A tryptophan lies on a helix of the target, a bacterial STAS/SEC14 domain-containing protein, beside a strand bearing phenylalanines. This aromatic patch and a second, arginine-bearing helix framed the site for a 65-residue minibinder. All structures and binding effects described here were computed, not measured.

Target: MGITYTFEQGFLWYRMSGHQNVEETRAGFEAAFQDPAFRPGLPVLIDARDTPGRRSASDLASLAAFFGAHRHVLGRRFALLISEKNPSPGKYSRVLVPQSDRYKVRFFVFYEPEAAIEWLTSPEATD

Starting binder: MIEVRFEDLPPELREAVKKYAQKELPAVVRKHKIEKVIFDFEYNAINIVIDKVGENRVPLSEVLQ

Computed backbone of the complex, before any changes:
């Protein structure tokens, strides 16, 4: 099973393992939107630590557009949690940062879940 | 890409990076130190690396104002 999600206190933990294409990733989020526990405005922890980290720039741009289009349903903070072994962590931020400005959302990259969760649930965020 | 330890940054840039990180990640930087920055001049961006916790890539213009 490559995609799972849980609803935590104040955020959505979206876990991926193995490789997913763009459509599979979108479908996982759409399933989460339909879950009775879902509430609009949840910040998202995108946990990709167990993925190969080989998404193309085109795939990342498509996913960024998806998140931008759903910012009214999802929160405005997206923590991308990746492995320290990822060969090119800057690629994720490089594609996502322009979308942050365009859609007034924030994408940040983390290696440790505790730091990501602290950021996602910080009361200092402006929504 | 060019990697520079935070302590080795020019003072103005060190303050700009610190100010940006305090604004965007206040809870994280209260507990963890900025370790280094990685400049990506091809894309006019930097990654701000925090003490093995993570890193955040931003347009250089957002840091420098």
């Amino acid at each position: 099973m490559g995609i799972t999600y849980t609803f935590e206190q104040g955020f959505l933990w979206y876990r991926m393992s193995g490789h997913q294409n763009v459509e599979e990733t979108r479908a996982g989020f759409e399933a989460a939107f339909q879950d009775p526990a879902f509430r609009p405005g949840l910040p998202v922890l995108i946990d990709a630590r167990d993925t190969p980290g080989r998404r193309s720039a085109s795939d990342l741009a498509s996913l960024a557009a998806f998140f931008g289009a759903h910012r009214h349903v999802l929160g405005r903070r997206f923590a991308l949690l990746i492995s320290e072994k990822n060969p090119s962590p800057g690629k994720y931020s490089r594609v996502l940062v322009p979308q942050s400005d365009r859609y007034k959302v924030r994408f940040f990259v983390f290696y440790e879940p505790e730091a990501a969760i602290e950021w996602l649930t910080s009361p200092e965020a402006t929504d | 890409m060019i990697e520079v330890r935070f302590e080795d940054l020019p003072p103005e840039l060190r303050e700009a990076v610190k100010k940006y990180a305090q604004k965007e990640l206040p809870a994280v930087v209260r507990k963890h130190k900025i370790e280094k920055v990685i400049f990506d001049f091809e894309y006019n961006a930097i990654n701000i690396v925090i003490d093995k916790v993570g890193e955040n890539r931003v347009p250089l213009s957002e840091v420098l104002q």

Residues numbered above 65 belong to the target, and all others named here to the binder. Each mutant was made from the baseline, the best design up to that point.

## Mutant 1: position 28

With V28→K included, the binder was predicted to underperform the baseline. V28, on the binder's second helix, had only grazed target F110, A115 and W119. The lysine variant could not be placed reliably, possibly because a charge suited this nonpolar patch poorly.

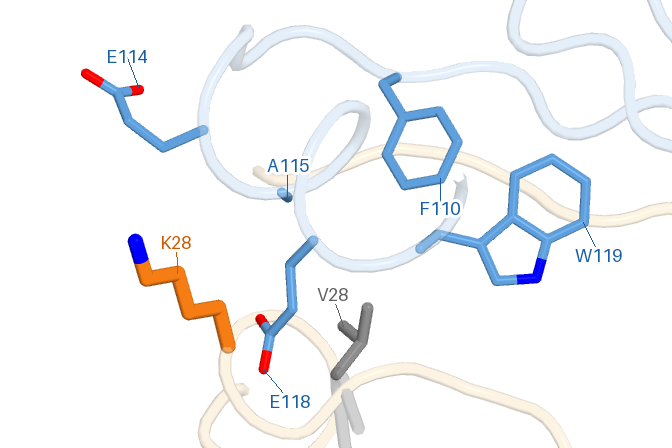
V28→K near target F110, A115 and W119, with the old side chain gray, the new one orange and target residues blue. Only one of the repeated predictions is pictured each time, with dashes for its possible hydrogen bonds; the text goes by what most predictions agree on, which may be fewer bonds.

## Mutant 2: positions 25 and 57

L25→Y + R57→G greatly improved predicted affinity. Loop residue 25 kept target F108 but left W119, while V28 settled against F110 and W119. On the binder's fourth strand, R57 had lain against S93 and R94, whereas glycine only skimmed S93 and V97. Removing a bulky positive group near R94 may have helped, though neither change was tested alone. Both entered the baseline.

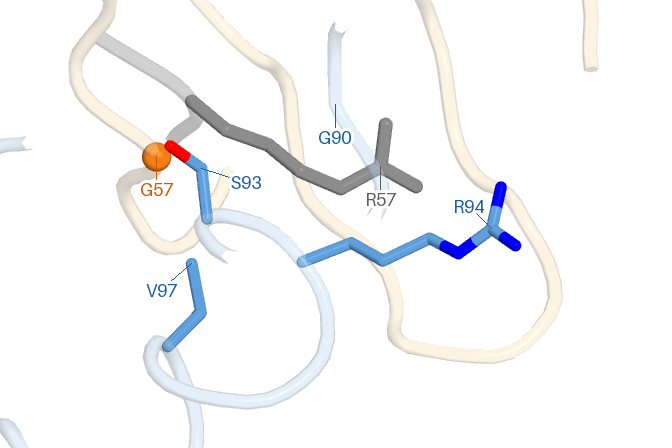
R57→G beside target S93, R94 and V97.

## Mutant 3: positions 53 and 57

For V53→G + G57→F, computed affinity declined sharply. Strand residue 53 kept its backbone hydrogen bond to target Y111 but lost its packing on F110. F57 reached S93 and R94, while A45 lost V97, suggesting that the ring displaced neighboring contacts.

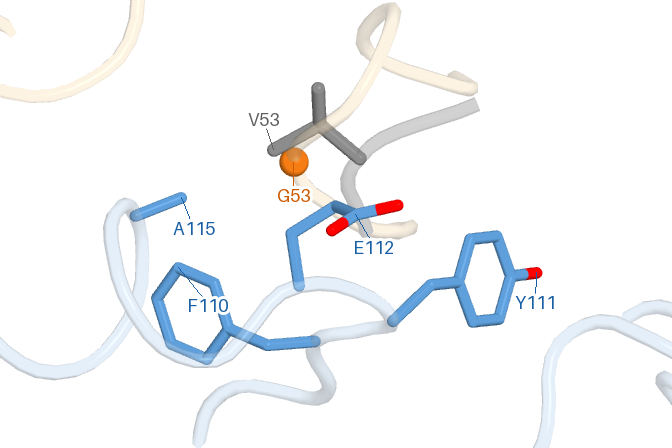
V53→G near target F110 and Y111.

## Mutant 4: positions 25 and 53

The modelled effect of Y25→L + V53→G was reduced target engagement. L25 touched both F108 and F110, but G53 lost the packing and backbone bond that valine had made. Binder salt bridges from E24 to R106 and K31 to E118 also disappeared, although R30 formed one with E118.

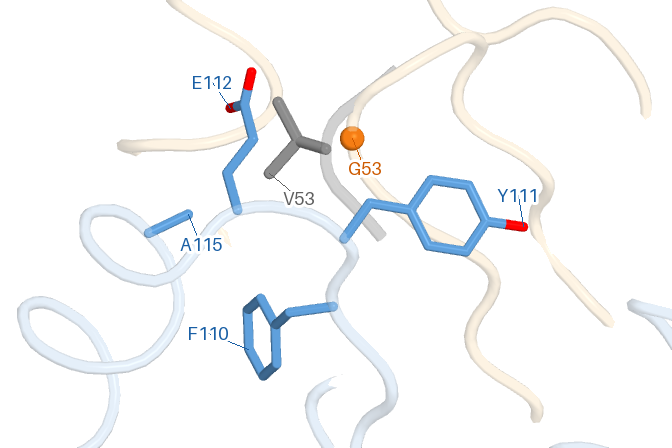
V53→G beside target F110, Y111 and A115.

## Mutant 5: positions 43 and 55

Carrying Y43→D + E55→R, the binder was expected to fall far behind the baseline. Loop residue D43 added a salt bridge to target R94. On the fourth strand, R55 kept hydrogen bonds to V109 and Y111 but lost glutamate's bond to G90 and its packing on P89, V109 and Y111. A new salt bridge did not guarantee a better design.

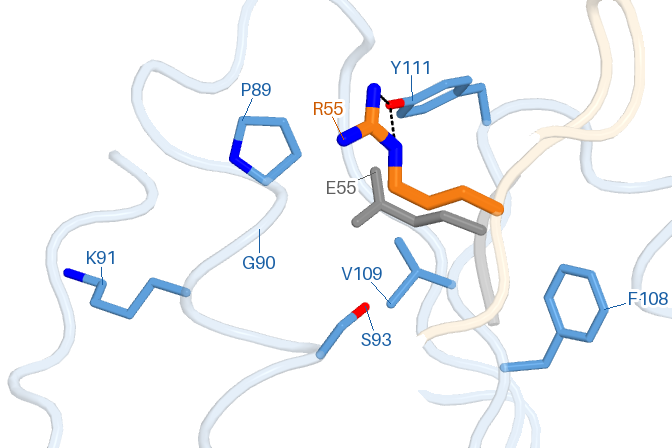
E55→R among target P89, G90, V109 and Y111.

## Mutant 6: positions 25 and 57

Y25→F + G57→F weakened predicted affinity. F25 met target F108 as tyrosine had, and F57 packed on S93 and V97, but I38 lost P89 and D40 lost R94. Both mutants containing F57 fared poorly, hinting that this position had little room.

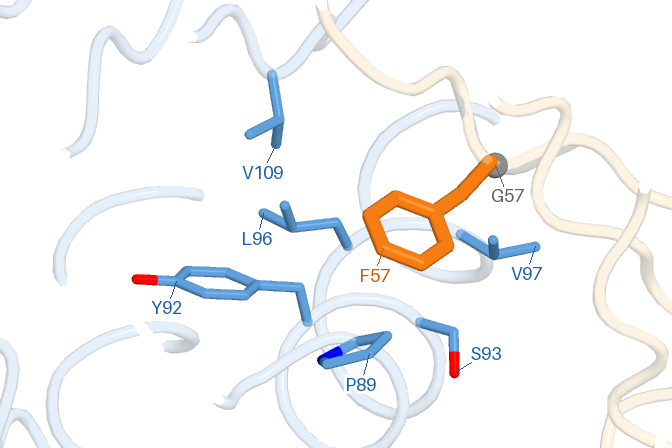
G57→F near target S93 and V97.

## Mutant 7: positions 25 and 38

For Y25→W + I38→W, modelled affinity declined. The larger ring at 25 still reached only F108. On the binder's second strand, W38 traded isoleucine's contact with P89 for G90 and R94, while packing on V97 and V109 was lost elsewhere. The added bulk may have disturbed the fit.

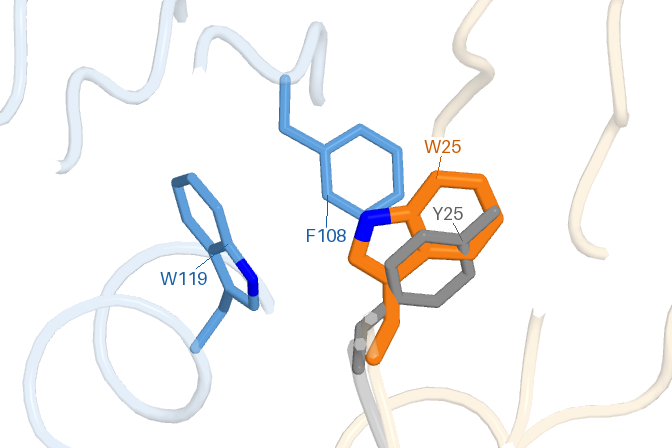
Y25→W beside target F108 and W119.

## Mutant 8: position 43

The computed effect of Y43→L was improved target engagement. Both side chains lay against R94, and D40 and A45 actually lost contacts, so the contacts did not explain the gain. Leucine may simply have fitted the arginine's hydrocarbon stem better. It joined the baseline.

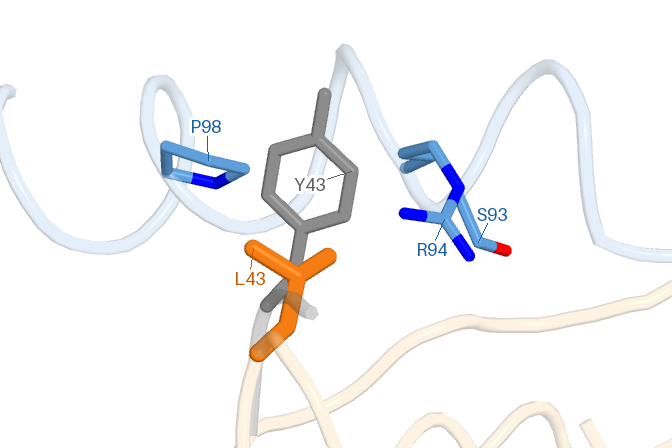
Y43→L beside target R94.

## Mutant 9: positions 28 and 53

With V28→Q + V53→T, the binder was predicted to trail the baseline badly. Q28 retained W119, and T53 kept the Y111 backbone bond and touched A115, but both lost F110. Threonine is about valine's size, so polarity was a plausible culprit, although the two changes were not separated.

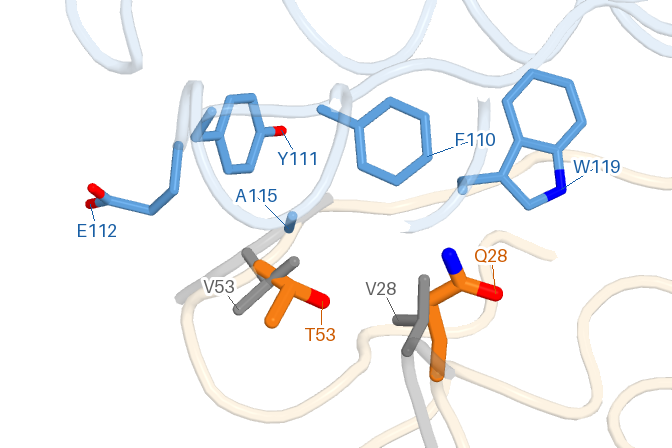
V28→Q + V53→T around target F110, Y111, A115 and W119.

## Mutant 10: positions 31 and 42

K31→L + E42→A greatly weakened predicted affinity. On the second helix, L31 still touched target E118 but could not replace lysine's salt bridge. In the loop, A42 gave up glutamate's bridge to R94 and made no stable contact. Losing two charge pairs probably mattered, in unknown shares.

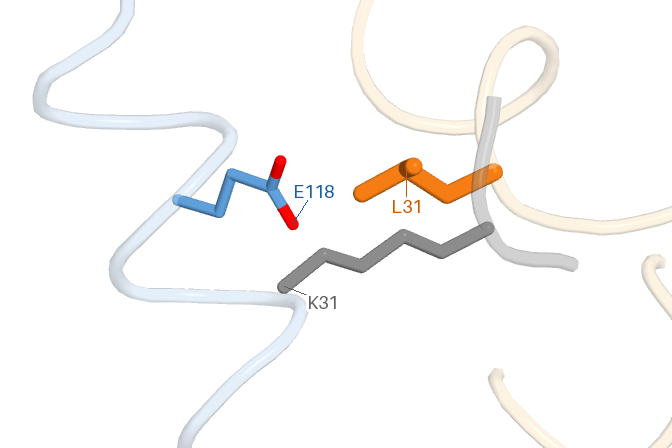
K31→L beside target E118.

## Mutant 11: positions 23 and 59

For K23→R + P59→M, computed affinity improved. Residue 23, on the first helix, remained marginal, just brushing A125. On the fourth strand, methionine kept proline's contact with V97 and extended to D101. That longer reach may have outweighed lost hydrogen bonds to S93 and G90, though it was not tested alone. Both changes were carried forward.

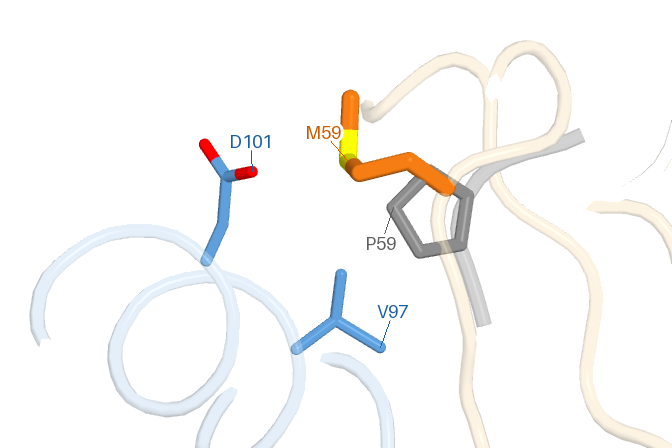
P59→M beside target V97 and D101.

## Mutant 12: positions 24 and 55

With E24→D + E55→L, modelled target engagement was comparable to the baseline. D24, on the first helix, preserved the R106 salt bridge and added a backbone hydrogen bond to W119. L55 lost the Y111 bond and V109 packing but kept its backbone pairing with V109. The changes were either tolerated or offset each other, and neither was retained.

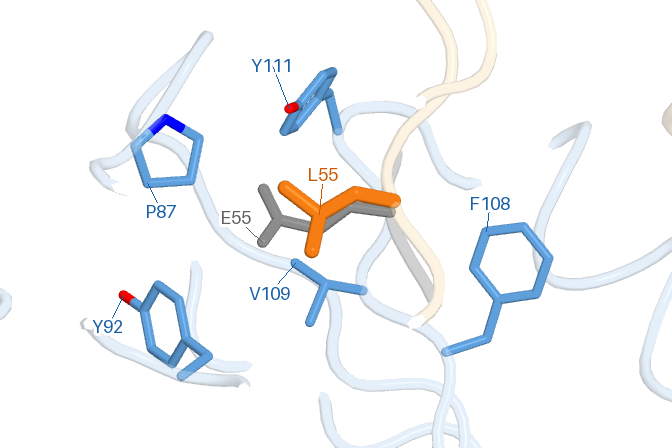
E55→L near target V109 and Y111.

## Mutant 13: position 47

With N47→T, the binder was expected to track the baseline closely. On the third strand, threonine kept asparagine's packing on S93 and added a hydrogen bond to it. Such bonds compete with water and often bring little net gain. N47 stayed.

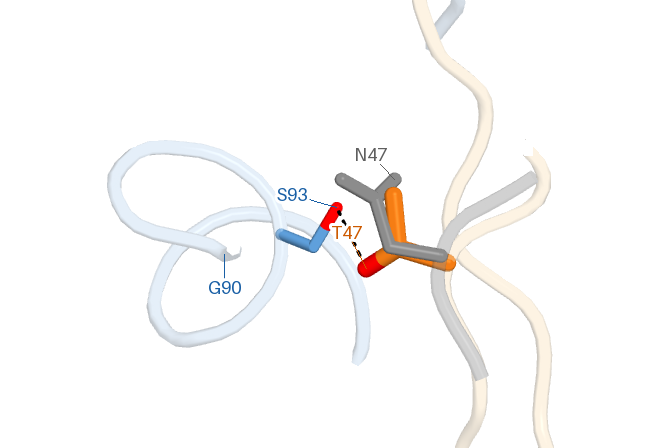
N47→T near target G90 and S93.

## Mutant 14: positions 55 and 56

E55→I + N56→L weakened predicted affinity. I55 kept the V109 backbone pairing and touched P87 and Y111, but lost the Y111 hydrogen bond. L56 still met F108 but could not make asparagine's bond to the F107 backbone. Since mutant 12 had tolerated a nonpolar residue at 55, suspicion fell on 56, without proof.

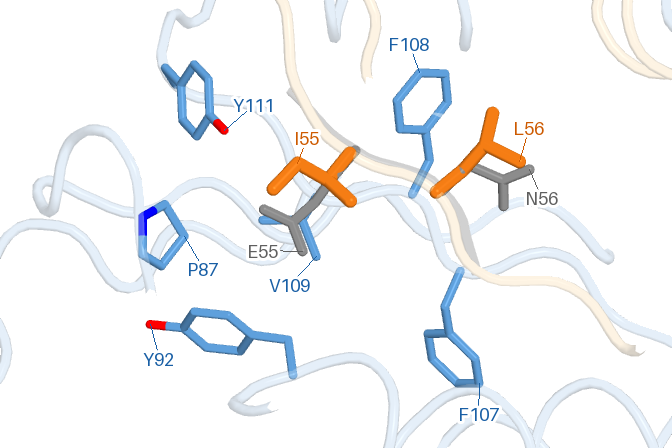
E55→I + N56→L along target F107, F108, V109 and Y111.

## Mutant 15: position 45

For A45→G, computed affinity declined steeply. On the third strand, alanine's methyl group had rested on target V97, whereas glycine made no lasting contact. M1, I38 and N47 also lost contacts. Removing the methyl probably both left a gap and loosened the strand.

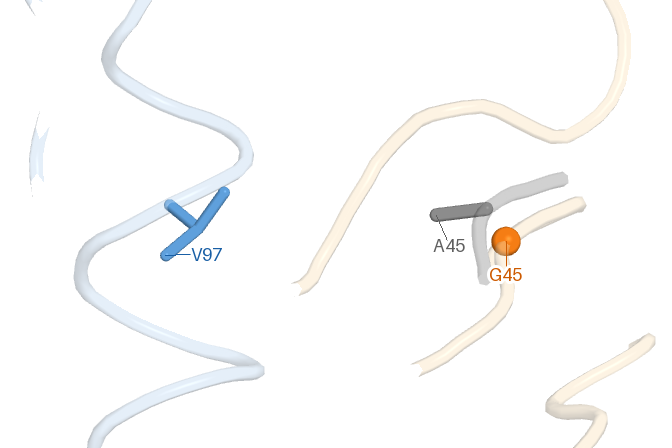
A45→G beside target V97.

## Mutant 16: positions 25 and 43

The modelled effect of Y25→W + L43→R was greatly reduced target engagement. W25 reached both F108 and W119, but R43 replaced leucine's packing on R94 with a nearby like charge. Repulsion was a likely contributor, although W25 had also appeared in an earlier unsuccessful mutant.

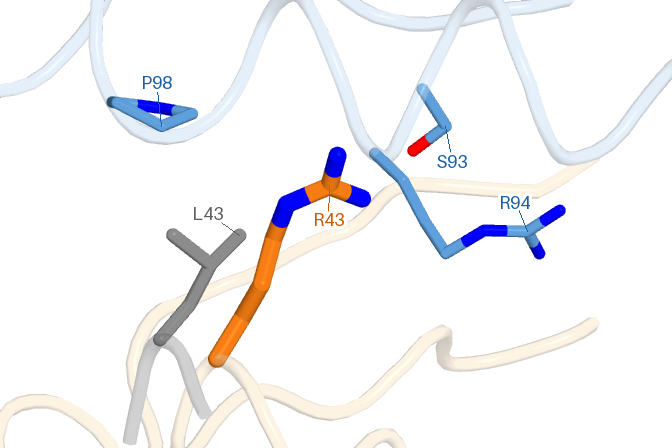
L43→R beside target R94.

## The resulting design

Mutant 11 was the best overall, carrying K23→R + L25→Y + Y43→L + R57→G + P59→M. It was predicted to bind far better than the start, with a confidently modelled interface.

Final binder: MIEVRFEDLPPELREAVKKYAQREYPAVVRKHKIEKVIFDFELNAINIVIDKVGENGVMLSEVLQ

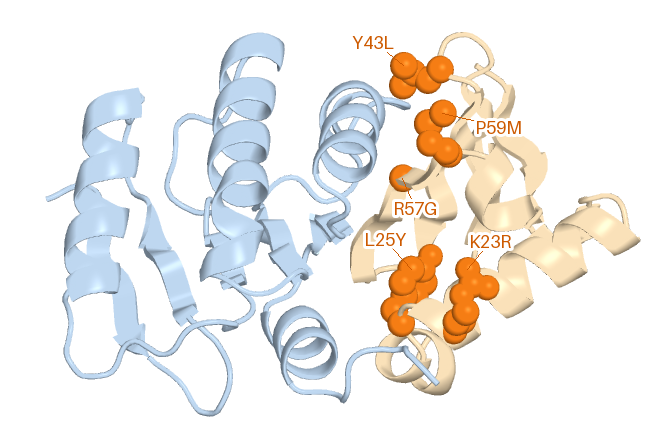
The final complex, with the target pale blue, the binder pale orange and side chains differing from the start as orange spheres.

## What the target wanted

The predictions favored compact nonpolar side chains on the aromatic patch, with binder V28 against F110 and W119 and V53 against F110, alongside Y25 on F108. The binder's fourth strand paired with the target through backbone bonds at 53 and 55, supported by N56's bond to F107.

Along the target helix bearing R94 and V97, they favored leucine at 43, alanine's methyl at 45, glycine at 57 and methionine at 59, with I38 on nearby P89. Complementary charges completed the site: an acid at 24 for R106, K31 for E118, and acids at 40 or 42 for R94.

The predictions argued against polar residues at 28 and 53, glycine at 45 or 53, large rings at 38 or 57, and charge at 43, especially positive charge. Only Y43→L, A45→G, V28→K and N47→T were tested alone, so the other preferences remained inferences from paired changes and modelled contacts.